# Reading the interface between a minibinder and an MmcQ/YjbR protein

Target, an MmcQ/YjbR family DNA-binding protein: MGTVDYESWRSVLLSMPGAFEDFPFGPEWAVFKISRRDNKKAKMFGLMVHRNGVVNLNLKCDPTLAEQLRAANPQITPGYHMSKKHWNTVAPGLDAETMLAMIEDSYDLVVASLPAAERAALGWKGLVERG

Starting design, a 94-residue minibinder: MTKFEKLLIEAQGFLAYLKKYEKKKRKKNSPSDPKLQKQVKGFAKQKKALRKIIKKLKKHVKNGGTKKEYKKLYDALFDVQVSFIASSGFADED

The two are predicted to dock like this:
């Protein structure tokens, strides 16, 4: 996932129901959030950081799975920009199937934390095994 | 627009965003909440660093500067942004 691949993964992130993009710290920081009801604060499920021509994607992940992914994939490191160990940073070069699964898992984890009515309105079918 | 002008605009925008973010946190949380108190200490440090960066950028917008001076301030701004994400609870709303 270099600069050329940015638009592909951006498109996938924005394809998730209720997803939208925000740039709160400037153009190098694309924050992907899920819309909420009743003016509640939108929840982040992805953070794309552009620096020195390189794009890294930060995604939420179950702690146990995060350790397994990092062990198997050198492109995956603990979330550098995050204070909690529930996030991974993904550098360019991760295979597309694994990246897609990680994007979907991050989205699912955040949606699972929403009230049932909001989950239903998004058409969310629950956490599913991928693979 | 020069590189220094663009970076100044970015730094000023982030300072404004940070002030709004802190205001919302203070409205939605008890002043005695230990989590909020820790976050506020972080905001104070980040605002202080941003003001120093902005002051230097304003001088360079007026007087010019070198590529090395630009890169130093670019990196300093990025570090404050990282510090904010790490300490503010931005990524993880419990």
């Amino acid at each position: 996932m270099g600069t050329v691949d940015y638009e592909s993964w951006r498109s996938v992130l924005l394809s998730m129901p209720g997803a939208f993009e925000d740039f709160p710290f400037g153009p190098e920081w694309a924050v992907f959030k899920i819309s909420r009801r009743d003016n509640k604060k939108a929840k982040m499920f992805g953070l794309m950081v552009h620096r020195n021509g390189v794009v890294n994607l930060n995604l939420k992940c179950d702690p146990t799975l995060a350790e397994q992914l990092r062990a198997a994939n050198p492109q995956i490191t603990p979330g550098y920009h995050m204070s909690k160990k529930h996030w991974n940073t993904v550098a360019p070069g991760l295979d597309a199937e694994t990246m897609l699964a990680m994007i979907e898992d991050s989205y699912d984890l955040v949606v699972a934390s929403l009230p049932a009515a909001e989950r239903a309105a998004l058409g969310w079918k629950g956490l599913v095994e991928r693979g | 627009m020069t590189k220094f002008e663009k970076l100044l605009i970015e730094a000023q925008g982030f300072l404004a965003y940070l002030k709004k973010y802190e205001k919302k946190k203070r409205k939605k949380n008890s002043p005695s909440d230990p989590k909020l108190q820790k976050q506020v200490k972080g905001f104070a440090k980040q605002k202080k660093a941003l003001r120093k960066i902005i002051k230097k950028l304003k001088k360079h917008v007026k007087n010019g500067g070198t590529k090395k001076e630009y890169k130093k301030l670019y990196d300093a701004l990025f570090d404050v942004q990282v510090s904010f994400i790490a300490s503010s609870g931005f990524a993880d709303e419990d």

The target site combines a hydrophobic surface, including Phe25, Trp29, Met44 and Tyr80, with charged residues such as Glu28, Lys41 and Arg51. The binder meets it with helix 1, helix 3 and the C-terminal loop. All structures and outcomes here are computed predictions, untested by experiment.

## 1. Lys71→Gln/Gln81→Lys

On this prediction, Lys71→Gln/Gln81→Lys would make binding stronger. In binder helix 3, Lys81 keeps glutamine's hydrogen bond to the target's Phe25 backbone and loses the one to Trp29, but its long side chain lies against both residues. Gln71 grazes target Asn52, whereas Lys71 has no steady partner. Neither change can be credited alone; both enter the running best.

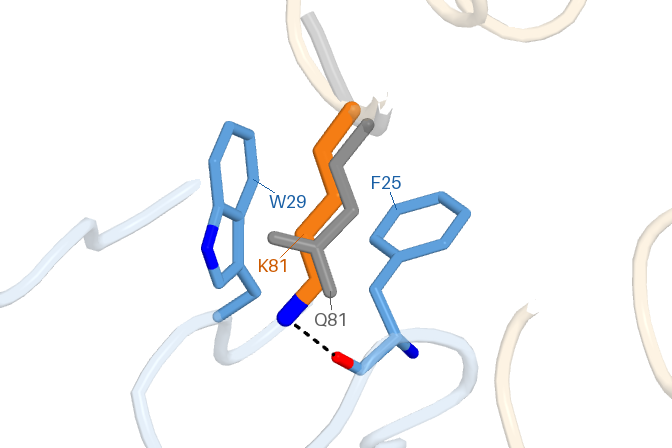
Gln81→Lys beside target Phe25 and Trp29, with the old side chain gray, the new one orange and target residues blue. Here and below, any dashes link polar atoms that lie close in one sampled model; the text follows the consensus of the predictions, so the two can differ.

## 2. Tyr74→Asp

Computed for Tyr74→Asp: essentially unaltered binding. This helix 3 position trades packing and a hydrogen bond with target Glu28 for a salt bridge and a backbone hydrogen bond with Arg51. The exchange apparently balances, and the running best keeps tyrosine.

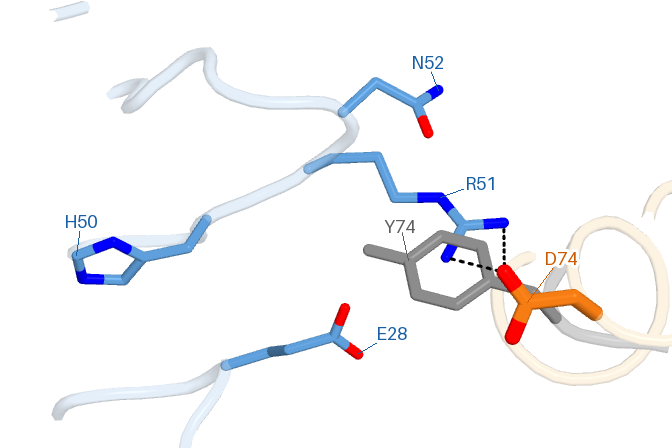
Tyr74→Asp with target Glu28 and Arg51.

## 3. Tyr21→Leu

If you make Tyr21→Leu, predicted binding goes down. The helix 1 tyrosine only brushes target Lys41, and leucine makes no lasting contact, while binder Ile85 gains packing against target His81. These small differences do not explain the loss. Tyr21 stays.

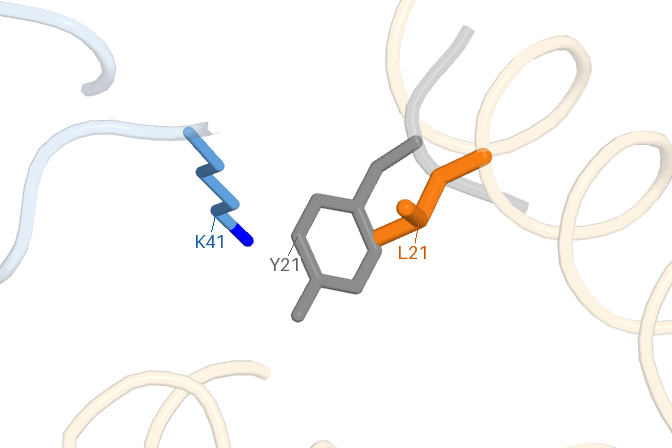
Tyr21→Leu with target Lys41.

## 4. Tyr21→Arg/Phe90→Tyr

When Tyr21→Arg/Phe90→Tyr is modeled, the complex is about as stable as before. In the binder's loop, Tyr90 preserves packing against target Phe25, Val31 and Met44 and adds a hydrogen bond to Lys33. Arg21, however, puts a positive charge near target Lys41. The effects may cancel, and neither change is kept.

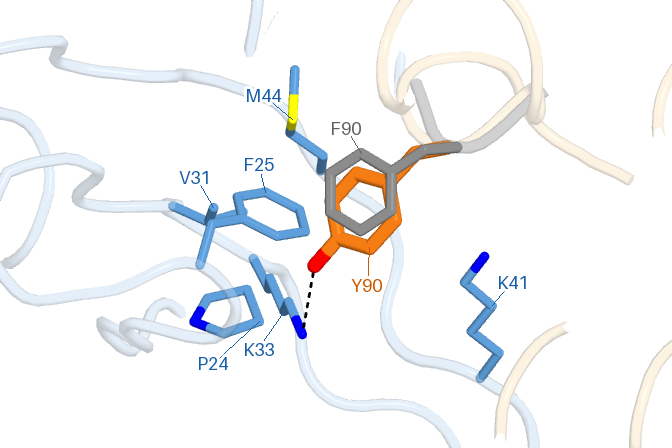
Phe90→Tyr among target Phe25, Val31, Lys33 and Met44.

## 5. Phe78→Tyr

The prediction is that Phe78→Tyr would strengthen binding. This helix 3 ring still rests on target Trp29 and Arg51, but exchanges Val49 for Tyr80, with which it also forms a hydrogen bond. The hydroxyl plausibly supplies a polar link while preserving aromatic packing. Tyr78 joins the running best.

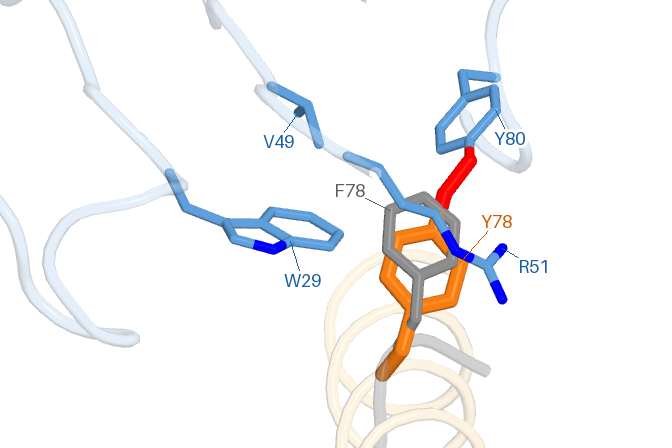
Phe78→Tyr with target Trp29, Val49, Arg51 and Tyr80.

## 6. Val82→Pro/Glu93→Arg

Computed for Val82→Pro/Glu93→Arg: far weaker binding, with no reliable placement of the binder. In the running best, Val82 sits against target Trp29, Tyr80 and His81, and loop residue Glu93 just reaches target Lys43. Proline may distort helix 3, and arginine may repel that lysine, but their effects cannot be separated. Both are dropped.

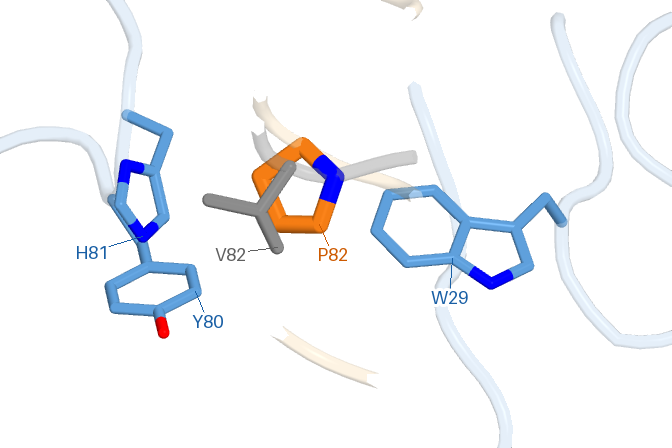
Val82→Pro with target Trp29, Tyr80 and His81.

## 7. Phe90→His/Asp94→Ile

Make Phe90→His/Asp94→Ile in the binder's loop, and expected binding falls sharply. His90 meets target Pro24 and Lys33 in place of Phe25, Val31 and Met44, while Ile94 loses aspartate's faint contacts with target Lys41 and Lys43. The binder shifts, separating its Tyr74 from target Glu28. Lost hydrophobic packing and lost negative charge could both contribute. Neither change survives.

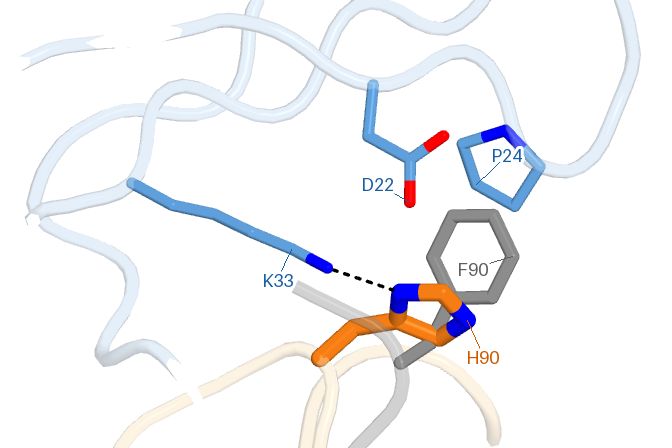
Phe90→His with target Asp22, Pro24 and Lys33, the old binder laid onto the new pose.

## 8. Glu10→Asp

When Glu10→Asp is modeled, stability is largely unaffected. The shorter helix 1 side chain stops packing against target Gly26 and lies near the similarly charged Glu28. Other contacts lapse too, including the hydrogen bond from binder Asp92 to target Trp87, apparently at little cost. The running best is unchanged.

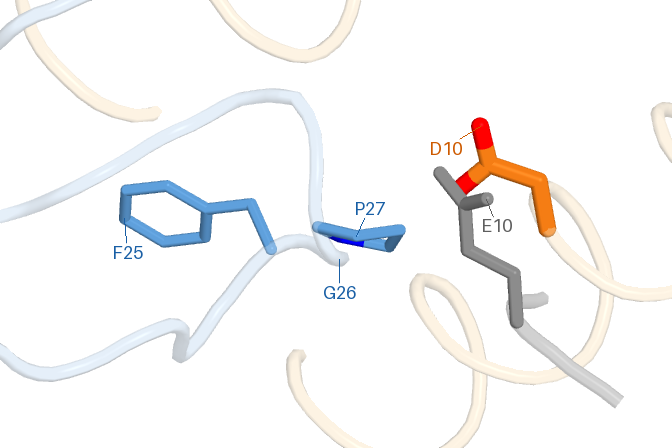
Glu10→Asp beside target Phe25, Gly26 and Pro27.

## 9. Ala91→Pro

On this prediction, Ala91→Pro would make binding weaker. Proline extends this loop position's packing from target Met82 to Met44 and Trp87 as well. However, binder Phe90 loses target Val31, and binder Asp92 loses its hydrogen bond to target Trp87. A stiffer loop may position these neighbors less well. Alanine stays.

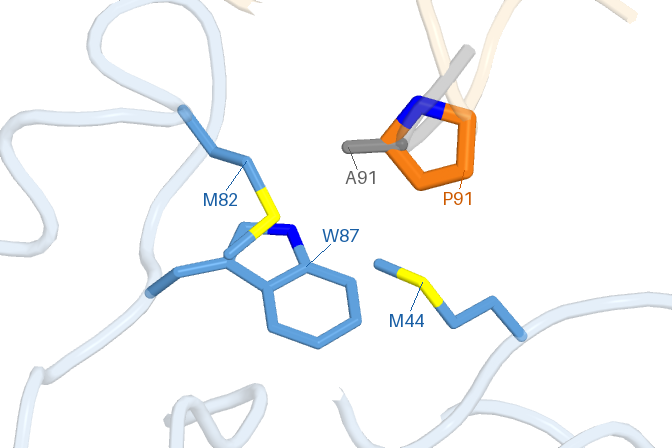
Ala91→Pro with target Met44, Met82 and Trp87.

## 10. Phe14→Val

For Phe14→Val, the computed result is weaker binding. Both side chains reach target Phe25 from helix 1, but with valine the binder repositions, and its Tyr74 loses target Glu28. The larger ring probably helps set how the helices sit on the target, and it is retained.

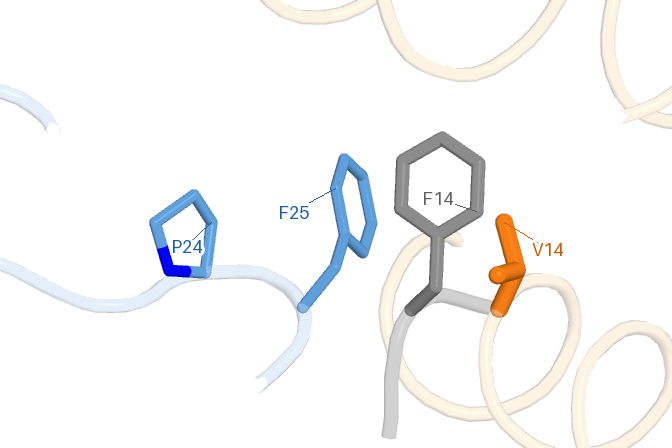
Phe14→Val beside target Pro24 and Phe25.

## 11. Tyr78→Gln/Phe84→Leu

If you make Tyr78→Gln/Phe84→Leu, predicted binding drops steeply, and no dependable pose emerges. Helix 3 loses two rings: Tyr78, which contacts target Trp29, Arg51 and Tyr80, and Phe84, which contacts target Phe25. Reduced aromatic packing is a likely cause, though each change's share is unknown. The pair is discarded.

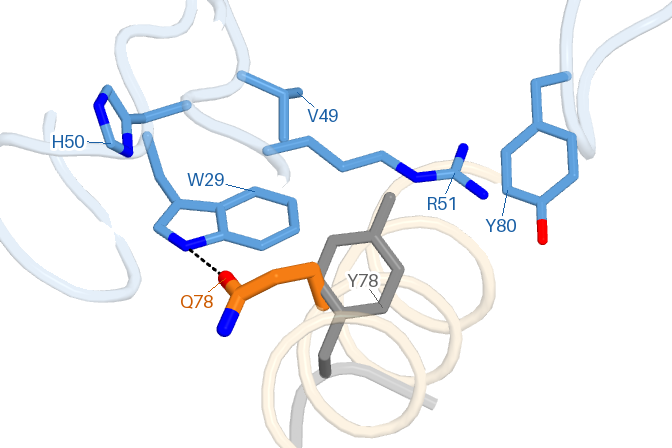
Tyr78→Gln with target Trp29, Arg51 and Tyr80.

## 12. Lys81→Tyr/Glu93→Arg

When Lys81→Tyr/Glu93→Arg is modeled, the complex is greatly destabilized and its geometry becomes uncertain. A bulky ring may not fit where lysine lies against target Phe25 and Trp29 and bonds to the backbone. Yet Arg93 also appears in trial 6, so it remains a suspect too. Neither is adopted.

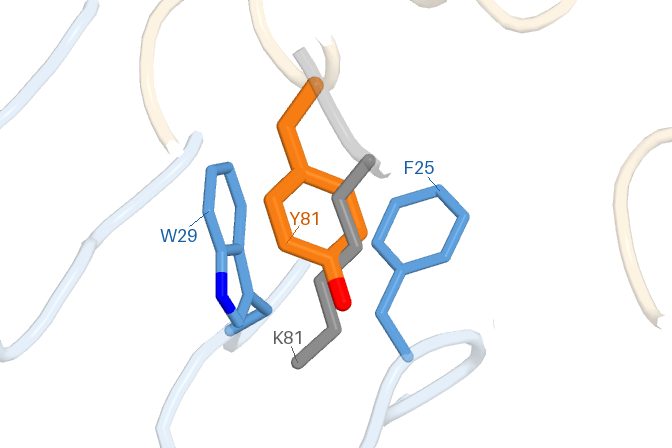
Lys81→Tyr with target Phe25 and Trp29.

## 13. Tyr78→Glu/Glu93→Tyr

By this prediction, Tyr78→Glu/Glu93→Tyr would weaken binding. Glu78 still touches target Trp29 and forms a salt bridge with Arg51, but loses Tyr80. Tyr93 settles against target Lys60 and His86, while binder Tyr17 loses target Phe25. The new contacts seemingly fail to repay the lost packing, and the running best stands.

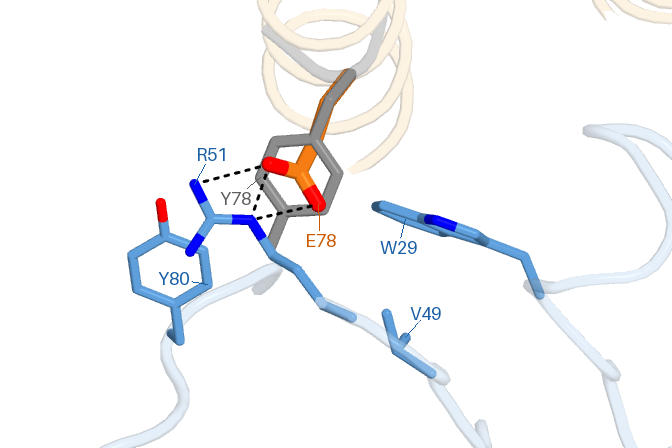
Tyr78→Glu among target Trp29, Arg51 and Tyr80.

## 14. Tyr17→Met/Phe84→Leu

Computed for Tyr17→Met/Phe84→Leu: much weaker binding, without a trustworthy pose. In the running best, Tyr17 on helix 1 covers target Pro24 and Phe25, and Phe84 meets the same Phe25 from helix 3. Both replacements are hydrophobic, suggesting that shape or aromatic character matters at one position or both. The rings stay.

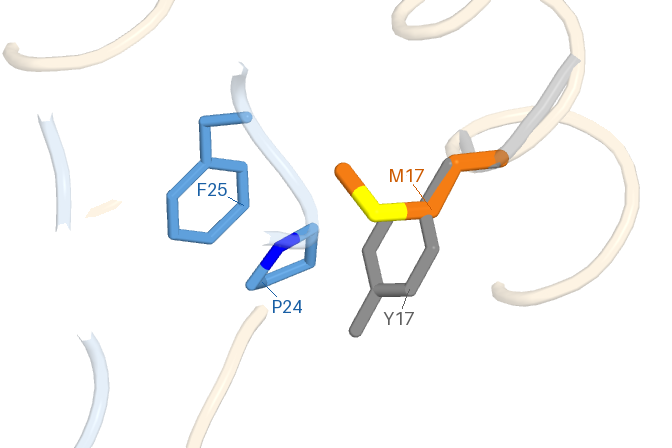
Tyr17→Met with target Pro24 and Phe25, the variant laid onto the earlier design's pose.

## 15. Glu10→Asp/Phe90→Val

Make Glu10→Asp/Phe90→Val, and predicted binding goes up. Asp10 skims the target's Phe25 to Pro27 loop. Val90 keeps target Phe25 but releases Val31 and Met44, and binder Ala91 takes up the Met44 contact. Because Asp10 alone is neutral in trial 8, valine probably drives the gain, perhaps by letting the binder's loop settle differently. The gain comes despite binder Tyr78 losing its hydrogen bond to target Tyr80. Both changes enter the running best.

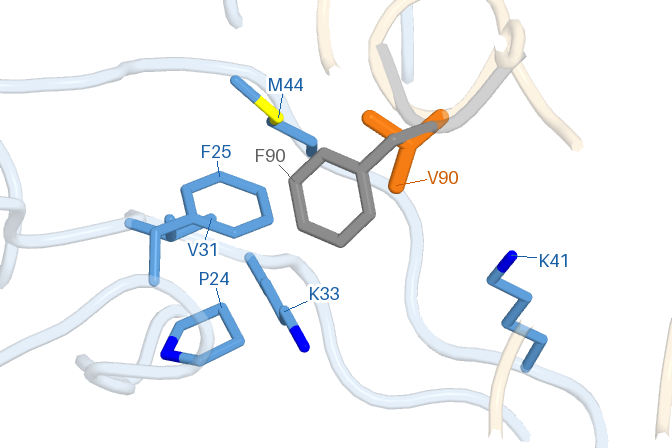
Phe90→Val with target Phe25, Val31 and Met44.

## 16. Asp94→Trp

When Asp94→Trp is modeled, the complex is strongly destabilized. The terminal aspartate hardly reaches target Lys41, whereas tryptophan spreads across Pro24, Phe25, Val31, Met44 and Leu47, with a hydrogen bond between its backbone and Met44's. But the pose shifts, and binder Ile85, Val90 and Ala91 all lose contacts. Tryptophan appears to compete with its own chain for the hydrophobic surface. Asp94 stays.

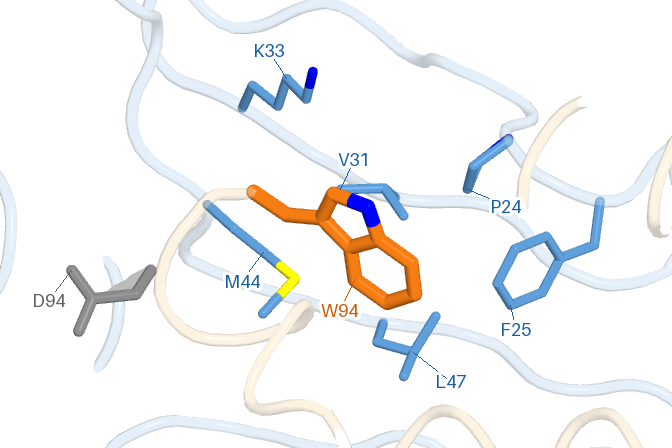
Asp94→Trp with target Phe25, Val31, Met44 and Leu47, the old binder laid onto the new pose.

## 17. Tyr78→Glu/Val90→Tyr

On this prediction, Tyr78→Glu/Val90→Tyr would make binding far weaker. Both positions keep their packing partners; Glu78 adds a salt bridge to target Arg51, and Tyr90 adds target Val31, Met44 and a hydrogen bond to Lys33. These gains do not explain the outcome. Losses elsewhere may contribute, including binder Gln71's hydrogen bond to target Asn52. Both changes are set aside.

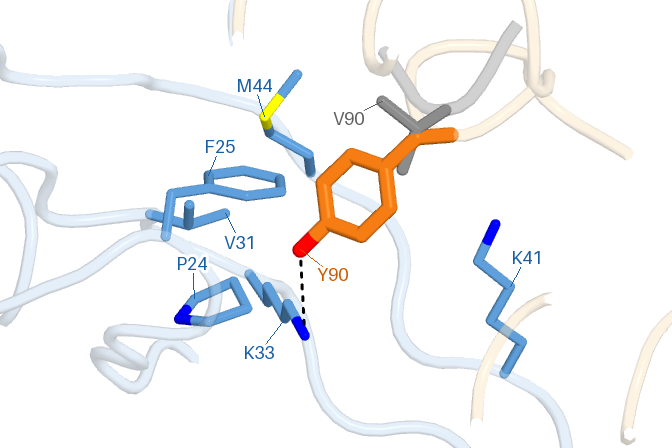
Val90→Tyr among target Phe25, Val31, Lys33 and Met44.

## 18. Tyr74→Arg/Val90→Leu

Computed for Tyr74→Arg/Val90→Leu: far weaker binding. Tyr74 lies against target Glu28 and Arg51 and hydrogen bonds to the former, whereas arginine merely grazes Asn52. Leu90 keeps target Phe25, but binder Gln71, Ala91 and Asp92 lose contacts. Since aspartate is tolerated at position 74, positive charge near target Arg51 may be unfavorable, although leucine could also be responsible. Neither is kept.

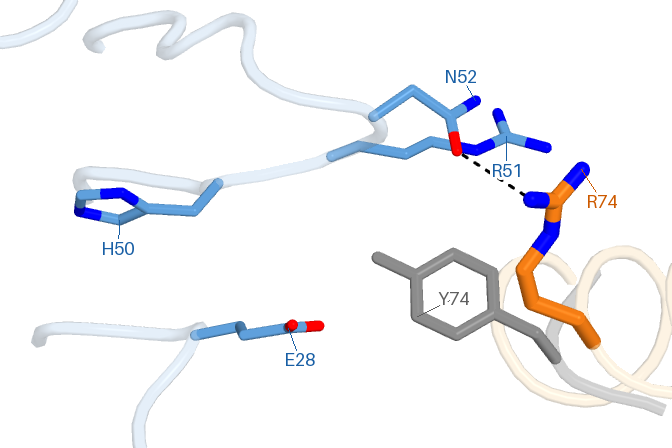
Tyr74→Arg with target Glu28, Arg51 and Asn52.

## What this target wants from a binder

The overall best design comes from trial 15: MTKFEKLLIDAQGFLAYLKKYEKKKRKKNSPSDPKLQKQVKGFAKQKKALRKIIKKLKKHVKNGGTKKEYQKLYDALYDVKVSFIASSGVADED

It carries Glu10→Asp/Lys71→Gln/Phe78→Tyr/Gln81→Lys/Phe90→Val and is predicted to bind far better than the start, with a confidently modeled interface.

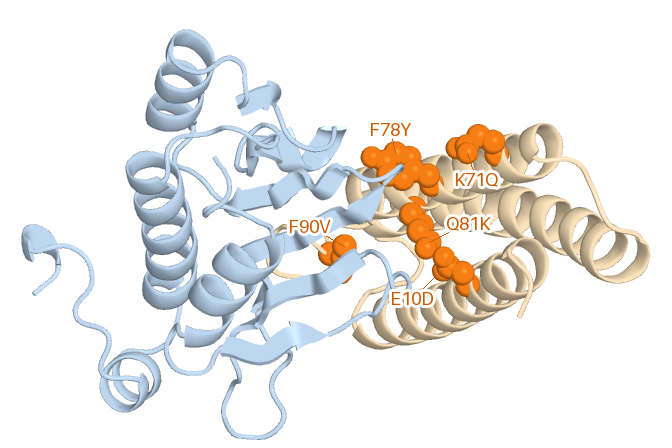
The final complex, with the target pale blue, the binder pale orange and side chains that differ from the start as orange spheres.

The predictions favor a hydrophobic enclosure around target Phe25, built from the binder's aromatic Phe14, Tyr17 and Phe84, together with Ile85 and a compact Val90. Of those rings, only Phe14 is tested alone. Against target Trp29, they favor tyrosine at binder position 78 and a slender hydrogen bond donor at 81 that reaches the target's Phe25 backbone.

Polar contacts complete the modeled interface: binder Gln71, Tyr74, Asp75 and Asp92 pair with target Asn52, Glu28, Arg51 and Trp87, respectively.

The predictions disfavor valine at binder position 14, leucine at 21, proline at 91 and tryptophan at 94. Paired changes also caution against proline at 82, arginine at 74 or 93, and removing the ring at 78. Judge each change across the whole interface, because a residue can gain contacts while its neighbors lose theirs.